Biochemist: The target is a DUF424 domain-containing protein from Nitrososphaeria, and the binder is an antibody Fv, numbered sequentially along each chain.

Target: MNQNKIFALRKIKYQETTMINICDIELLDKEINKGDFIIQISKNYFLEEEIDEREAITMLKSSSVLNLVGNRIVKLALELRLAKENSIKVIDNIPFLMIFRFVGNY

Starting design: VH: QVQLQESGPGLVKPSQTLSLTCSFSGFSLSTDLVGVGWIRQPSGKGLEWLAYIYGKNMIIYNPSLKSRLTISKDTSKNQVSLKITSVTAADTAVYFCARTKLEFFAYWGQGTLVTVSS VL: DIQMTQSTSSLSASVGDRVTITCRASQRIYNMLAWYQQKPGKAVKLLIYYASNLHSGVPSRFSGSGSGTDYTLTISSLQQEDFATYFCQQGYSTPWTFGQGTKLEIK

Computed backbone of the complex, before any changes:
Amino acid sequence: MNQNKIFALRKIKYQETTMINICDIELLDKEINKGDFIIQISKNYFLEEEIDEREAITMLKSSSVLNLVGNRIVKLALELRLAKENSIKVIDNIPFLMIFRFVGNY
Amino acid sequence: QVQLQESGPGLVKPSQTLSLTCSFSGFSLSTDLVGVGWIRQPSGKGLEWLAYIYGKNMIIYNPSLKSRLTISKDTSKNQVSLKITSVTAADTAVYFCARTKLEFFAYWGQGTLVTVSS
Amino acid sequence: DIQMTQSTSSLSASVGDRVTITCRASQRIYNMLAWYQQKPGKAVKLLIYYASNLHSGVPSRFSGSGSGTDYTLTISSLQQEDFATYFCQQGYSTPWTFGQGTKLEIK
């Protein structure tokens, strides 16, 4: 397990719940081409704090609404069985995954 | 034990499509959450990552080659294939497949030489 | 793209020597670094991942260290079977890239 801070995390109020935004840290402010549009993986959406893999696993397991961007964080969510592969959208070589689930069953 | 073996045409003419197959044992792409990647090494040069496939639909290509590359899998045969279109002499290399461990390549095949020549 | 530089392309040493091979990334890679051993006609072997973690089955004379942009592979007491080419690789950002290699030769 890598102990370095390789993920960016931000908690955002989304309607009546908190959305947990996590991206691979090297993607911050990267511009993504989707057809004729440019999308930015913004620090405003993703960076409140930098976290390591242990902290990311904790957030993934304890959160009901997740917005995940990047190869590392999306693979981690799959390994934890939080989503199916067909829920992943790959845009400009970058995987995107949004998860909605019940939390607290165990 | 994990084993991988590359097979390819040996010789390909310029402008044709290079097709490579990675046959593996000791893991399953249908039941294990692992990836297989392709790396090449031109003679006397360094290693260049080409592509990988993880699970069913996580496919990532090296951007410098993306327009010419197609990676696919056949899980029933424990195979991953790579196609490179419109080859030139610059595509002459030893081609390796490898099972990934996260962003790294833990188990490699021995490589197969492909020469692009008239 | 992140460039990985191994400033020494060839290194001569004798059995029993302590050998150090260096690798520098063009930007910080947060210890997302692996070391590989390549011999002609043999499968490439992963030695070290995450800069310092020894891969299963790799002899303890191999070690990795470093942080930020500068990383080192050390062989504490060189053995006959260690004469090979060594590559570093960053796993931080795609495309994943490799150093040019350092060939370790018998003196």

Where is the site?

Structural biologist: It spans target helix residues I25, E26, N71, R72, K75, L78, E79 and E85, strand residues I6, E50 and V90, and loops near the N-terminus and around I88 and N93. All structures and outcomes here are computed predictions rather than measurements, so real binding may differ. Each step makes one substitution in the template, the best design so far.

Biochemist: What does light S93H do in CDR-L3?

Structural biologist: The serine only grazes target E26. Histidine ranks lower, so the template stands. No reliable pose emerges for this variant, which leaves the cause unclear.

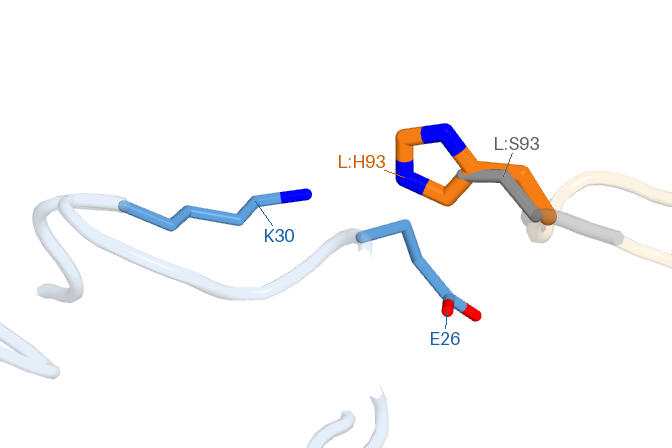
Light S93H near target E26 and K30, with the old side chain gray, the new one orange and target residues blue. Here and below, any dashes link polar atoms that lie close in one sampled model; the description keeps to bonds found in a majority of the models.

Biochemist: And light Y30R, in CDR-L1?

Structural biologist: The tyrosine lies against target N4 and I6, and its backbone hydrogen-bonds to N2 and N4. Computed binding goes up sharply, making this the template. Arginine forms a salt bridge with target E50, hydrogen-bonds to the K5 backbone and rests on I6 and I25. Light M32 and S93 settle against target I6 and E26 respectively, while heavy Y52 loses its bond to target N71. Combining nonpolar contact with a polar tip may be what helps in this setting.

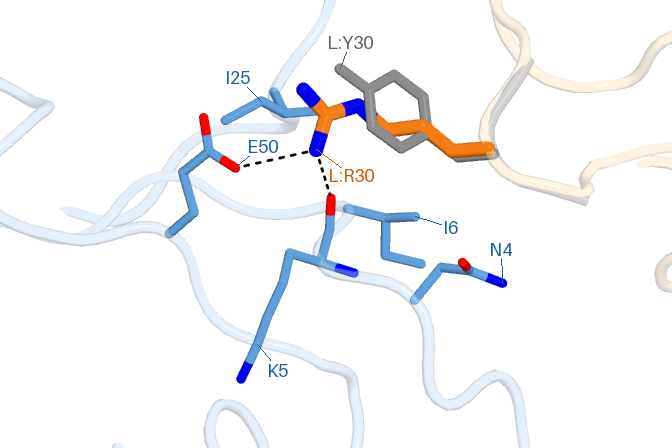
Light Y30R among target N4, K5, I6, I25 and E50.

Biochemist: What about heavy M58F, in CDR-H2?

Structural biologist: The methionine touches target K75, I88 and P95. Phenylalanine is predicted to impair binding. It trades I88 for N71, while heavy Y52 loses its packing against target K75, and heavy I60 leaves target N93. A rigid ring probably fits less easily than a flexible chain.

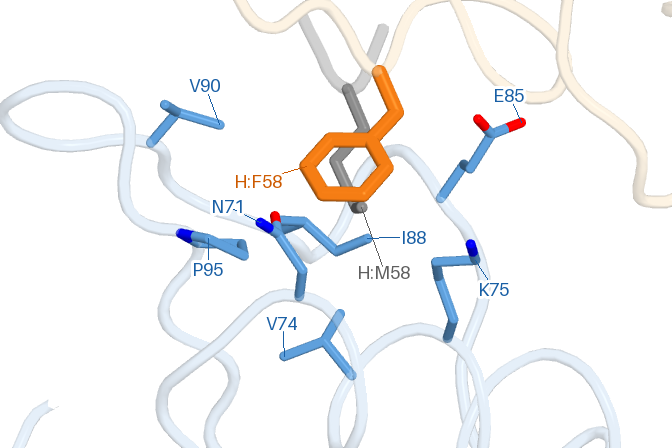
Heavy M58F with target residues including N71, K75, I88 and P95.

Biochemist: How does heavy Y54L fare in the same loop?

Structural biologist: The tyrosine leans on target K75 and L78. With leucine, computed binding goes down. It scarcely reaches either residue, heavy Y52 loses hold of target K75, and heavy K56 no longer lies against target E85. Leucine may lack the ring's reach and flat surface.

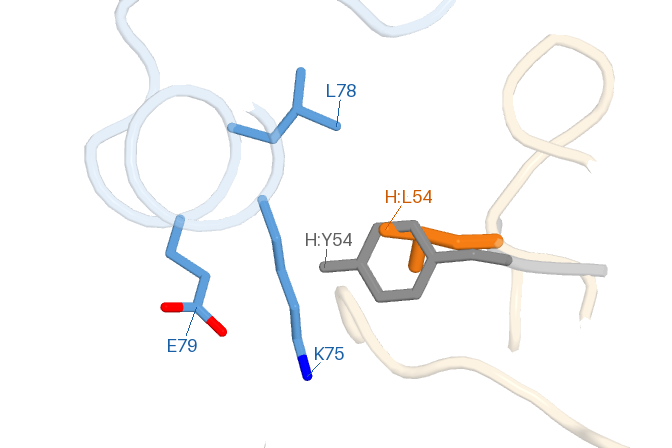
Heavy Y54L beside target K75, L78 and E79.

Biochemist: What happens with light Y92L, in CDR-L3?

Structural biologist: This tyrosine contacts target I25 and E26, with a backbone hydrogen bond to R72. Leucine is predicted to improve binding and joins the template. It keeps the E26 contact and the backbone bond but gives up I25. The ring appears dispensable, though the contacts do not explain the gain.

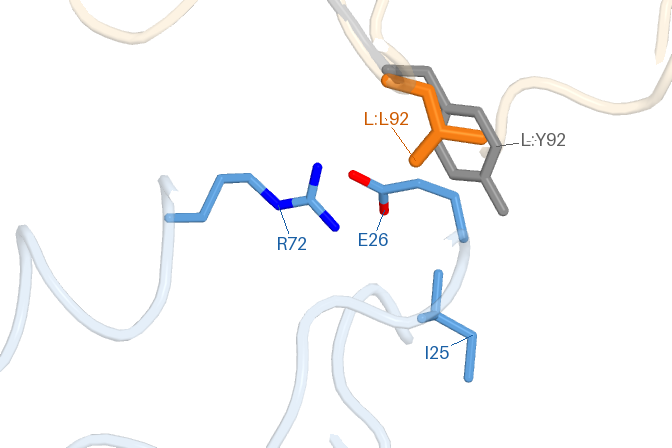
Light Y92L beside target I25, E26 and R72.

Biochemist: And light R30Y on this template?

Structural biologist: The arginine engages target E50, I6, I25 and the K5 backbone. Restoring tyrosine ranks about the same, so arginine stays. The ring covers target N4, I6 and I25, and its backbone bonds to N2. Light M32 leaves target I6, but heavy E103 gains a salt bridge to target K75, perhaps offsetting the lost one. Arginine's earlier advantage seems to depend on the surrounding sequence.

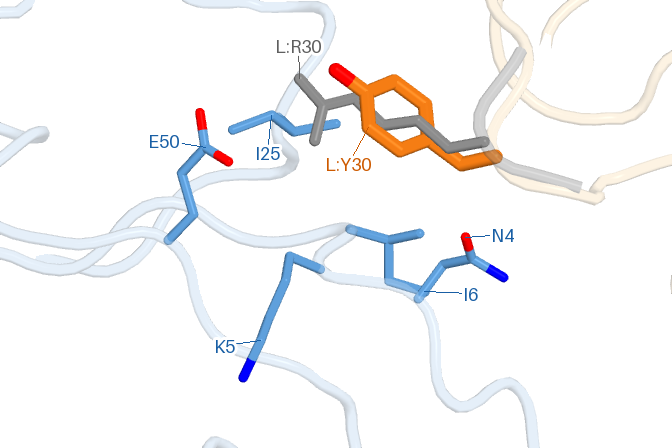
Light R30Y among target N4, K5, I6, I25 and E50.

Biochemist: What does heavy Y54R do?

Structural biologist: Here the tyrosine rests on target K75. Arginine is predicted to be severely damaging. There is no dependable pose to inspect, but placing a positive charge beside that lysine while removing the ring is a plausible cause.

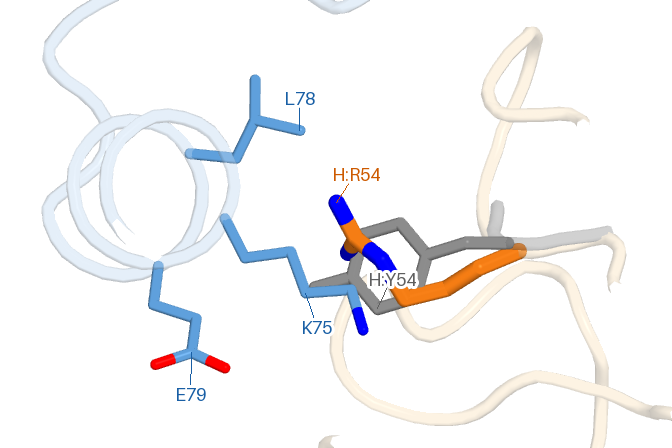
Heavy Y54R laid onto the template's pose, beside target K75, L78 and E79.

Biochemist: What about light R30K?

Structural biologist: The arginine pairs with target E50, bonds to the K5 backbone and touches I6 and I25. Lysine ranks lower, so the template keeps arginine. The lysine meets target N4, I6 and I25 and hydrogen-bonds with N2 and K5, but forms no salt bridge, and light M32 loses target I6. Positive charge alone seems insufficient, possibly because lysine offers neither arginine's reach nor tyrosine's broad face.

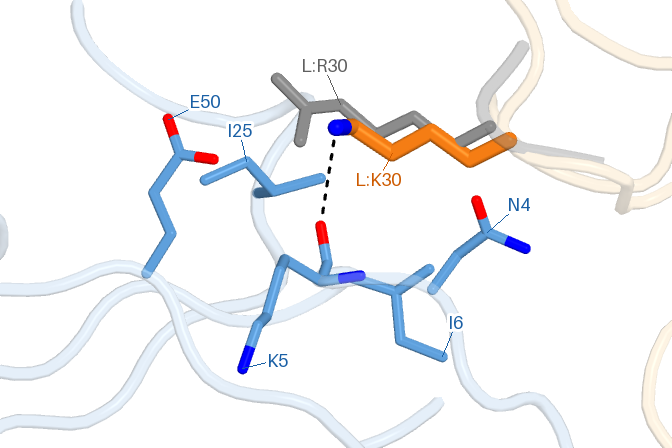
Light R30K among target N4, K5, I6, I25 and E50.

Biochemist: How about heavy E103D, in CDR-H3?

Structural biologist: The glutamate lies along target R72. Aspartate is predicted to be tolerated, with no clear change, so the template stays. It keeps that contact and adds a hydrogen bond to target N71. Either acidic side chain seems to fit.

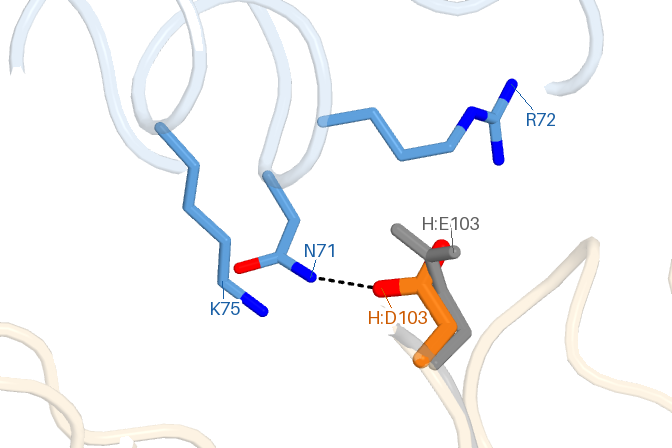
Heavy E103D near target N71, R72 and K75.

Biochemist: And light T94V, in CDR-L3?

Structural biologist: The threonine has no consistent contact with the target. Valine ranks higher and is carried forward. It only brushes target N71 and N93, but heavy L33 and N57 gain backbone hydrogen bonds to target K75 and E85 respectively. Heavy M58 shifts from target K75 and P95 to E85, and heavy Y52 loses its bond to target K75. Replacing a hydroxyl with a methyl may act indirectly, by reseating the heavy-chain loops.

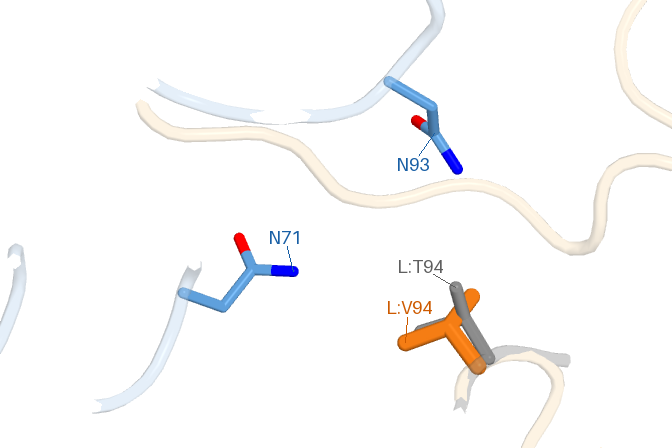
Light T94V near target N71 and N93.

Biochemist: What does heavy I60L do in CDR-H2?

Structural biologist: The isoleucine now sits against target N71. Computed binding goes down with leucine. That contact persists, and heavy M58 even regains target P95, so the contacts offer no clear explanation.

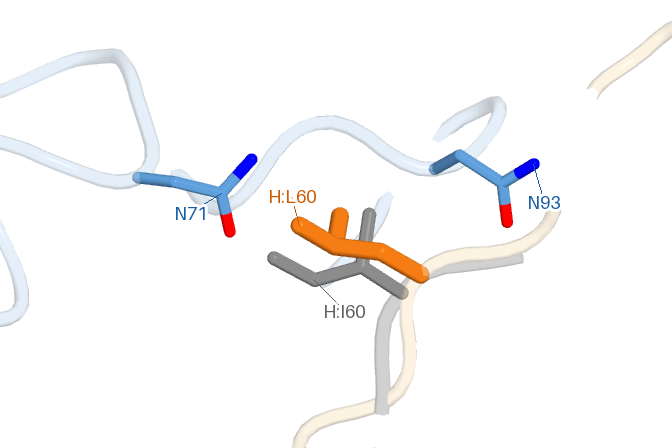
Heavy I60L near target N71 and N93.

Biochemist: And heavy K101S, in CDR-H3?

Structural biologist: The lysine hydrogen-bonds through its backbone to target K75. Serine is predicted to impair binding. The bond survives, so the longer side chain may matter in another way, perhaps by supporting the loop.

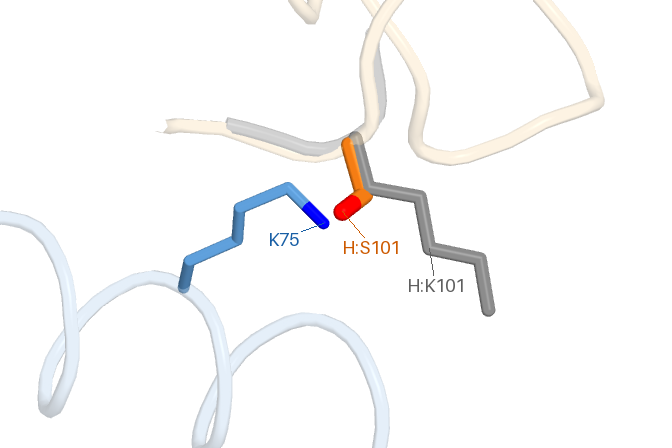
Heavy K101S beside target K75.

Biochemist: What happens with heavy M58G?

Structural biologist: The methionine now spans target E85 and I88. Glycine ranks lower. It makes only glancing contact with E85, although heavy L102 picks up target N71. Removing the side chain probably leaves a gap and loosens the loop.

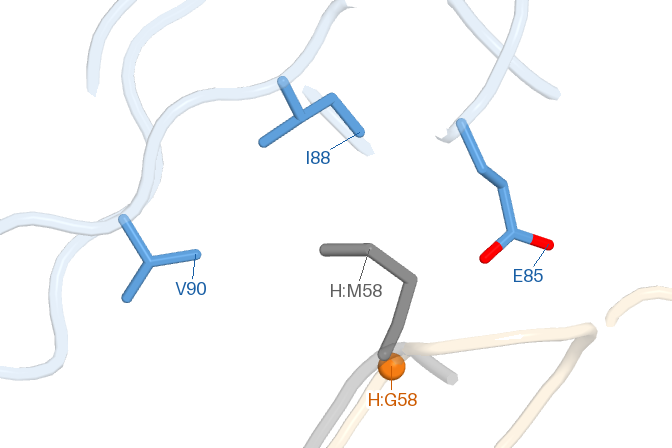
Heavy M58G near target E85, I88 and V90.

Biochemist: How does heavy Y54L fare on the current template?

Structural biologist: The tyrosine still lies against target K75. Leucine is again predicted to be damaging. It keeps that contact, and heavy N57 engages target E85 more closely. However, heavy M58 swaps target E85 for N71, heavy I60 loses target N71, and heavy L102 loses target R72. The ring may help position its neighbours.

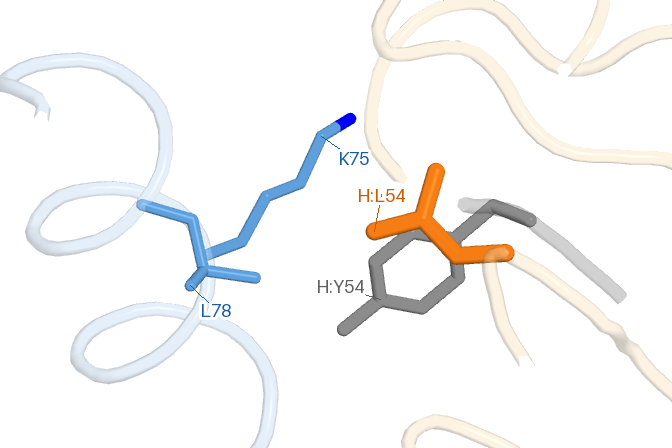
Heavy Y54L beside target K75 and L78.

Biochemist: What about heavy Y61Q, in CDR-H2?

Structural biologist: The tyrosine's backbone hydrogen-bonds to target N93. Computed binding is essentially unchanged, and the template keeps tyrosine. Glutamine makes the same bond, which suggests that the main chain does the work here.

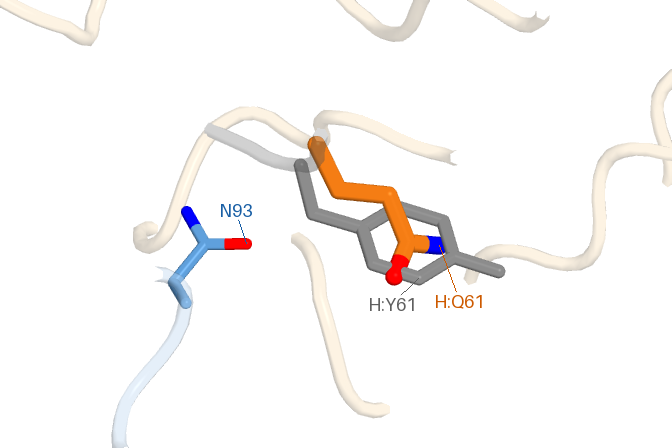
Heavy Y61Q beside target N93.

Biochemist: And light L92N?

Structural biologist: The leucine rests on target E26, its backbone bonded to R72. Asparagine ranks far lower. The bond remains, but the E26 contact disappears, and the heavy-chain contacts that shift with light V94 revert. Since leucine and tyrosine both cover E26, a substantial nonpolar surface probably matters here.

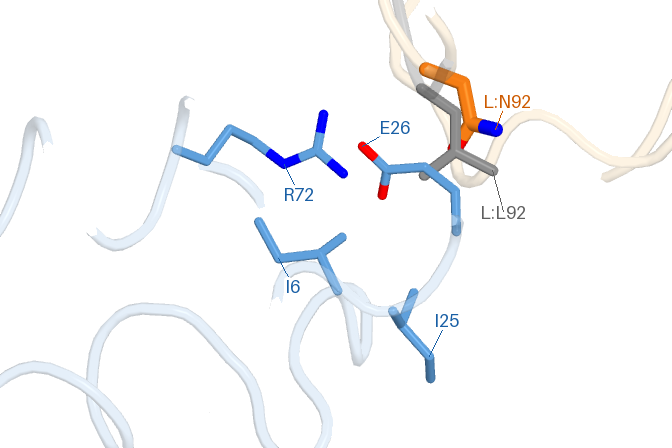
Light L92N among target I6, I25, E26 and R72.

Biochemist: What does heavy I60V do?

Structural biologist: The isoleucine contacts target N71. Shortening it is predicted to impair binding. Valine just skims target N71 and N93. Heavy Y52 gains bonds to target N71 and K75, but heavy L33 and K101 lose their backbone bonds to K75, and heavy M58 leaves target E85. With leucine also ranking lower, both size and branching may count.

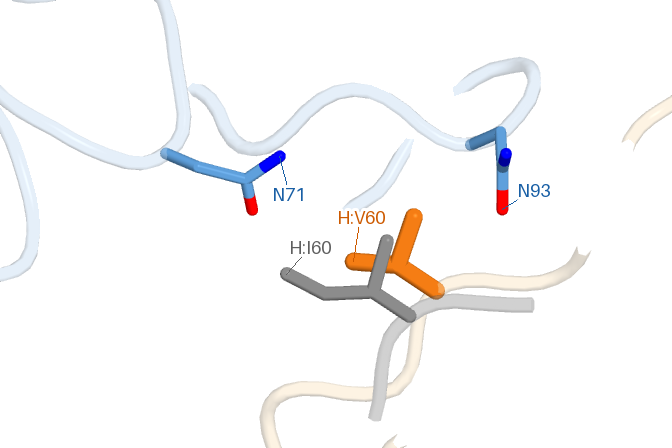
Heavy I60V near target N71 and N93.

Biochemist: And heavy M58F on the current template?

Structural biologist: The methionine lies across target E85 and I88. Phenylalanine again ranks lower. It sits on target N71, K75 and P95 instead. Heavy Y52 bonds to target K75 and heavy E103 meets target R72, but heavy L33 and K101 lose their backbone bonds to K75, and L33 leaves target L78. The ring probably unsettles the neighbouring loops.

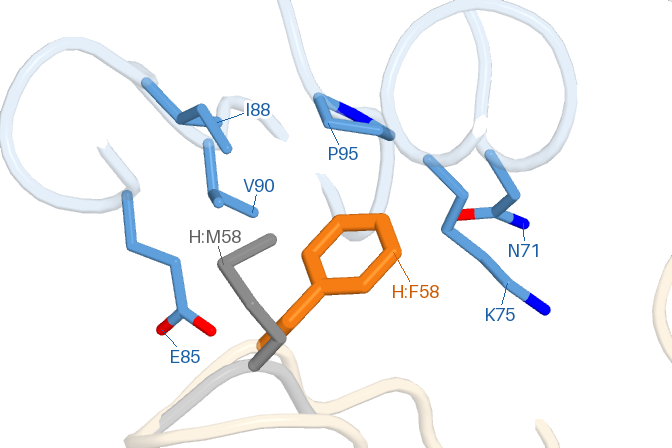
Heavy M58F with target residues including N71, K75, E85, I88 and P95.

Biochemist: Which design ranks highest overall?

Structural biologist: The one carrying light Y30R, Y92L and T94V, with the heavy chain unchanged. It ranks far higher than the start, and its interface is confidently predicted.

Final design: VH: QVQLQESGPGLVKPSQTLSLTCSFSGFSLSTDLVGVGWIRQPSGKGLEWLAYIYGKNMIIYNPSLKSRLTISKDTSKNQVSLKITSVTAADTAVYFCARTKLEFFAYWGQGTLVTVSS VL: DIQMTQSTSSLSASVGDRVTITCRASQRIRNMLAWYQQKPGKAVKLLIYYASNLHSGVPSRFSGSGSGTDYTLTISSLQQEDFATYFCQQGLSVPWTFGQGTKLEIK

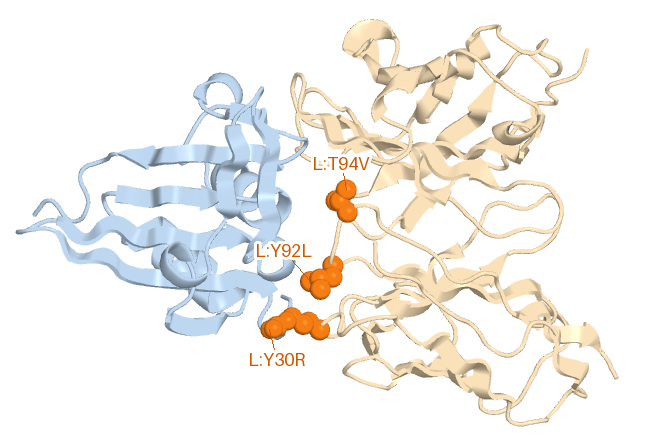
The final complex, with the target pale blue, the binder pale orange and the side chains from light Y30R, Y92L and T94V as orange spheres.

Biochemist: So what does this target want from a binder?

Structural biologist: On the light chain, the predictions favor arginine at 30, reaching target E50 and the K5 backbone, although tyrosine ranks similarly alongside light L92. They favor leucine at 92 against target E26, and valine at 94.

On the heavy chain, they favor tyrosine at 54 against target K75, flexible methionine at 58 across target E85 and I88, isoleucine at 60 beside target N71, and lysine at 101. Backbone hydrogen bonds link heavy L33 and K101 to target K75, heavy K56 and N57 to target E85, and heavy Y61 to target N93. Heavy 61 tolerates glutamine, and heavy 103 aspartate.

The predictions argue most strongly against arginine at heavy 54 and asparagine at light 92. They also disfavor leucine at heavy 54, phenylalanine or glycine at heavy 58, leucine or valine at heavy 60, serine at heavy 101, lysine at light 30 and histidine at light 93.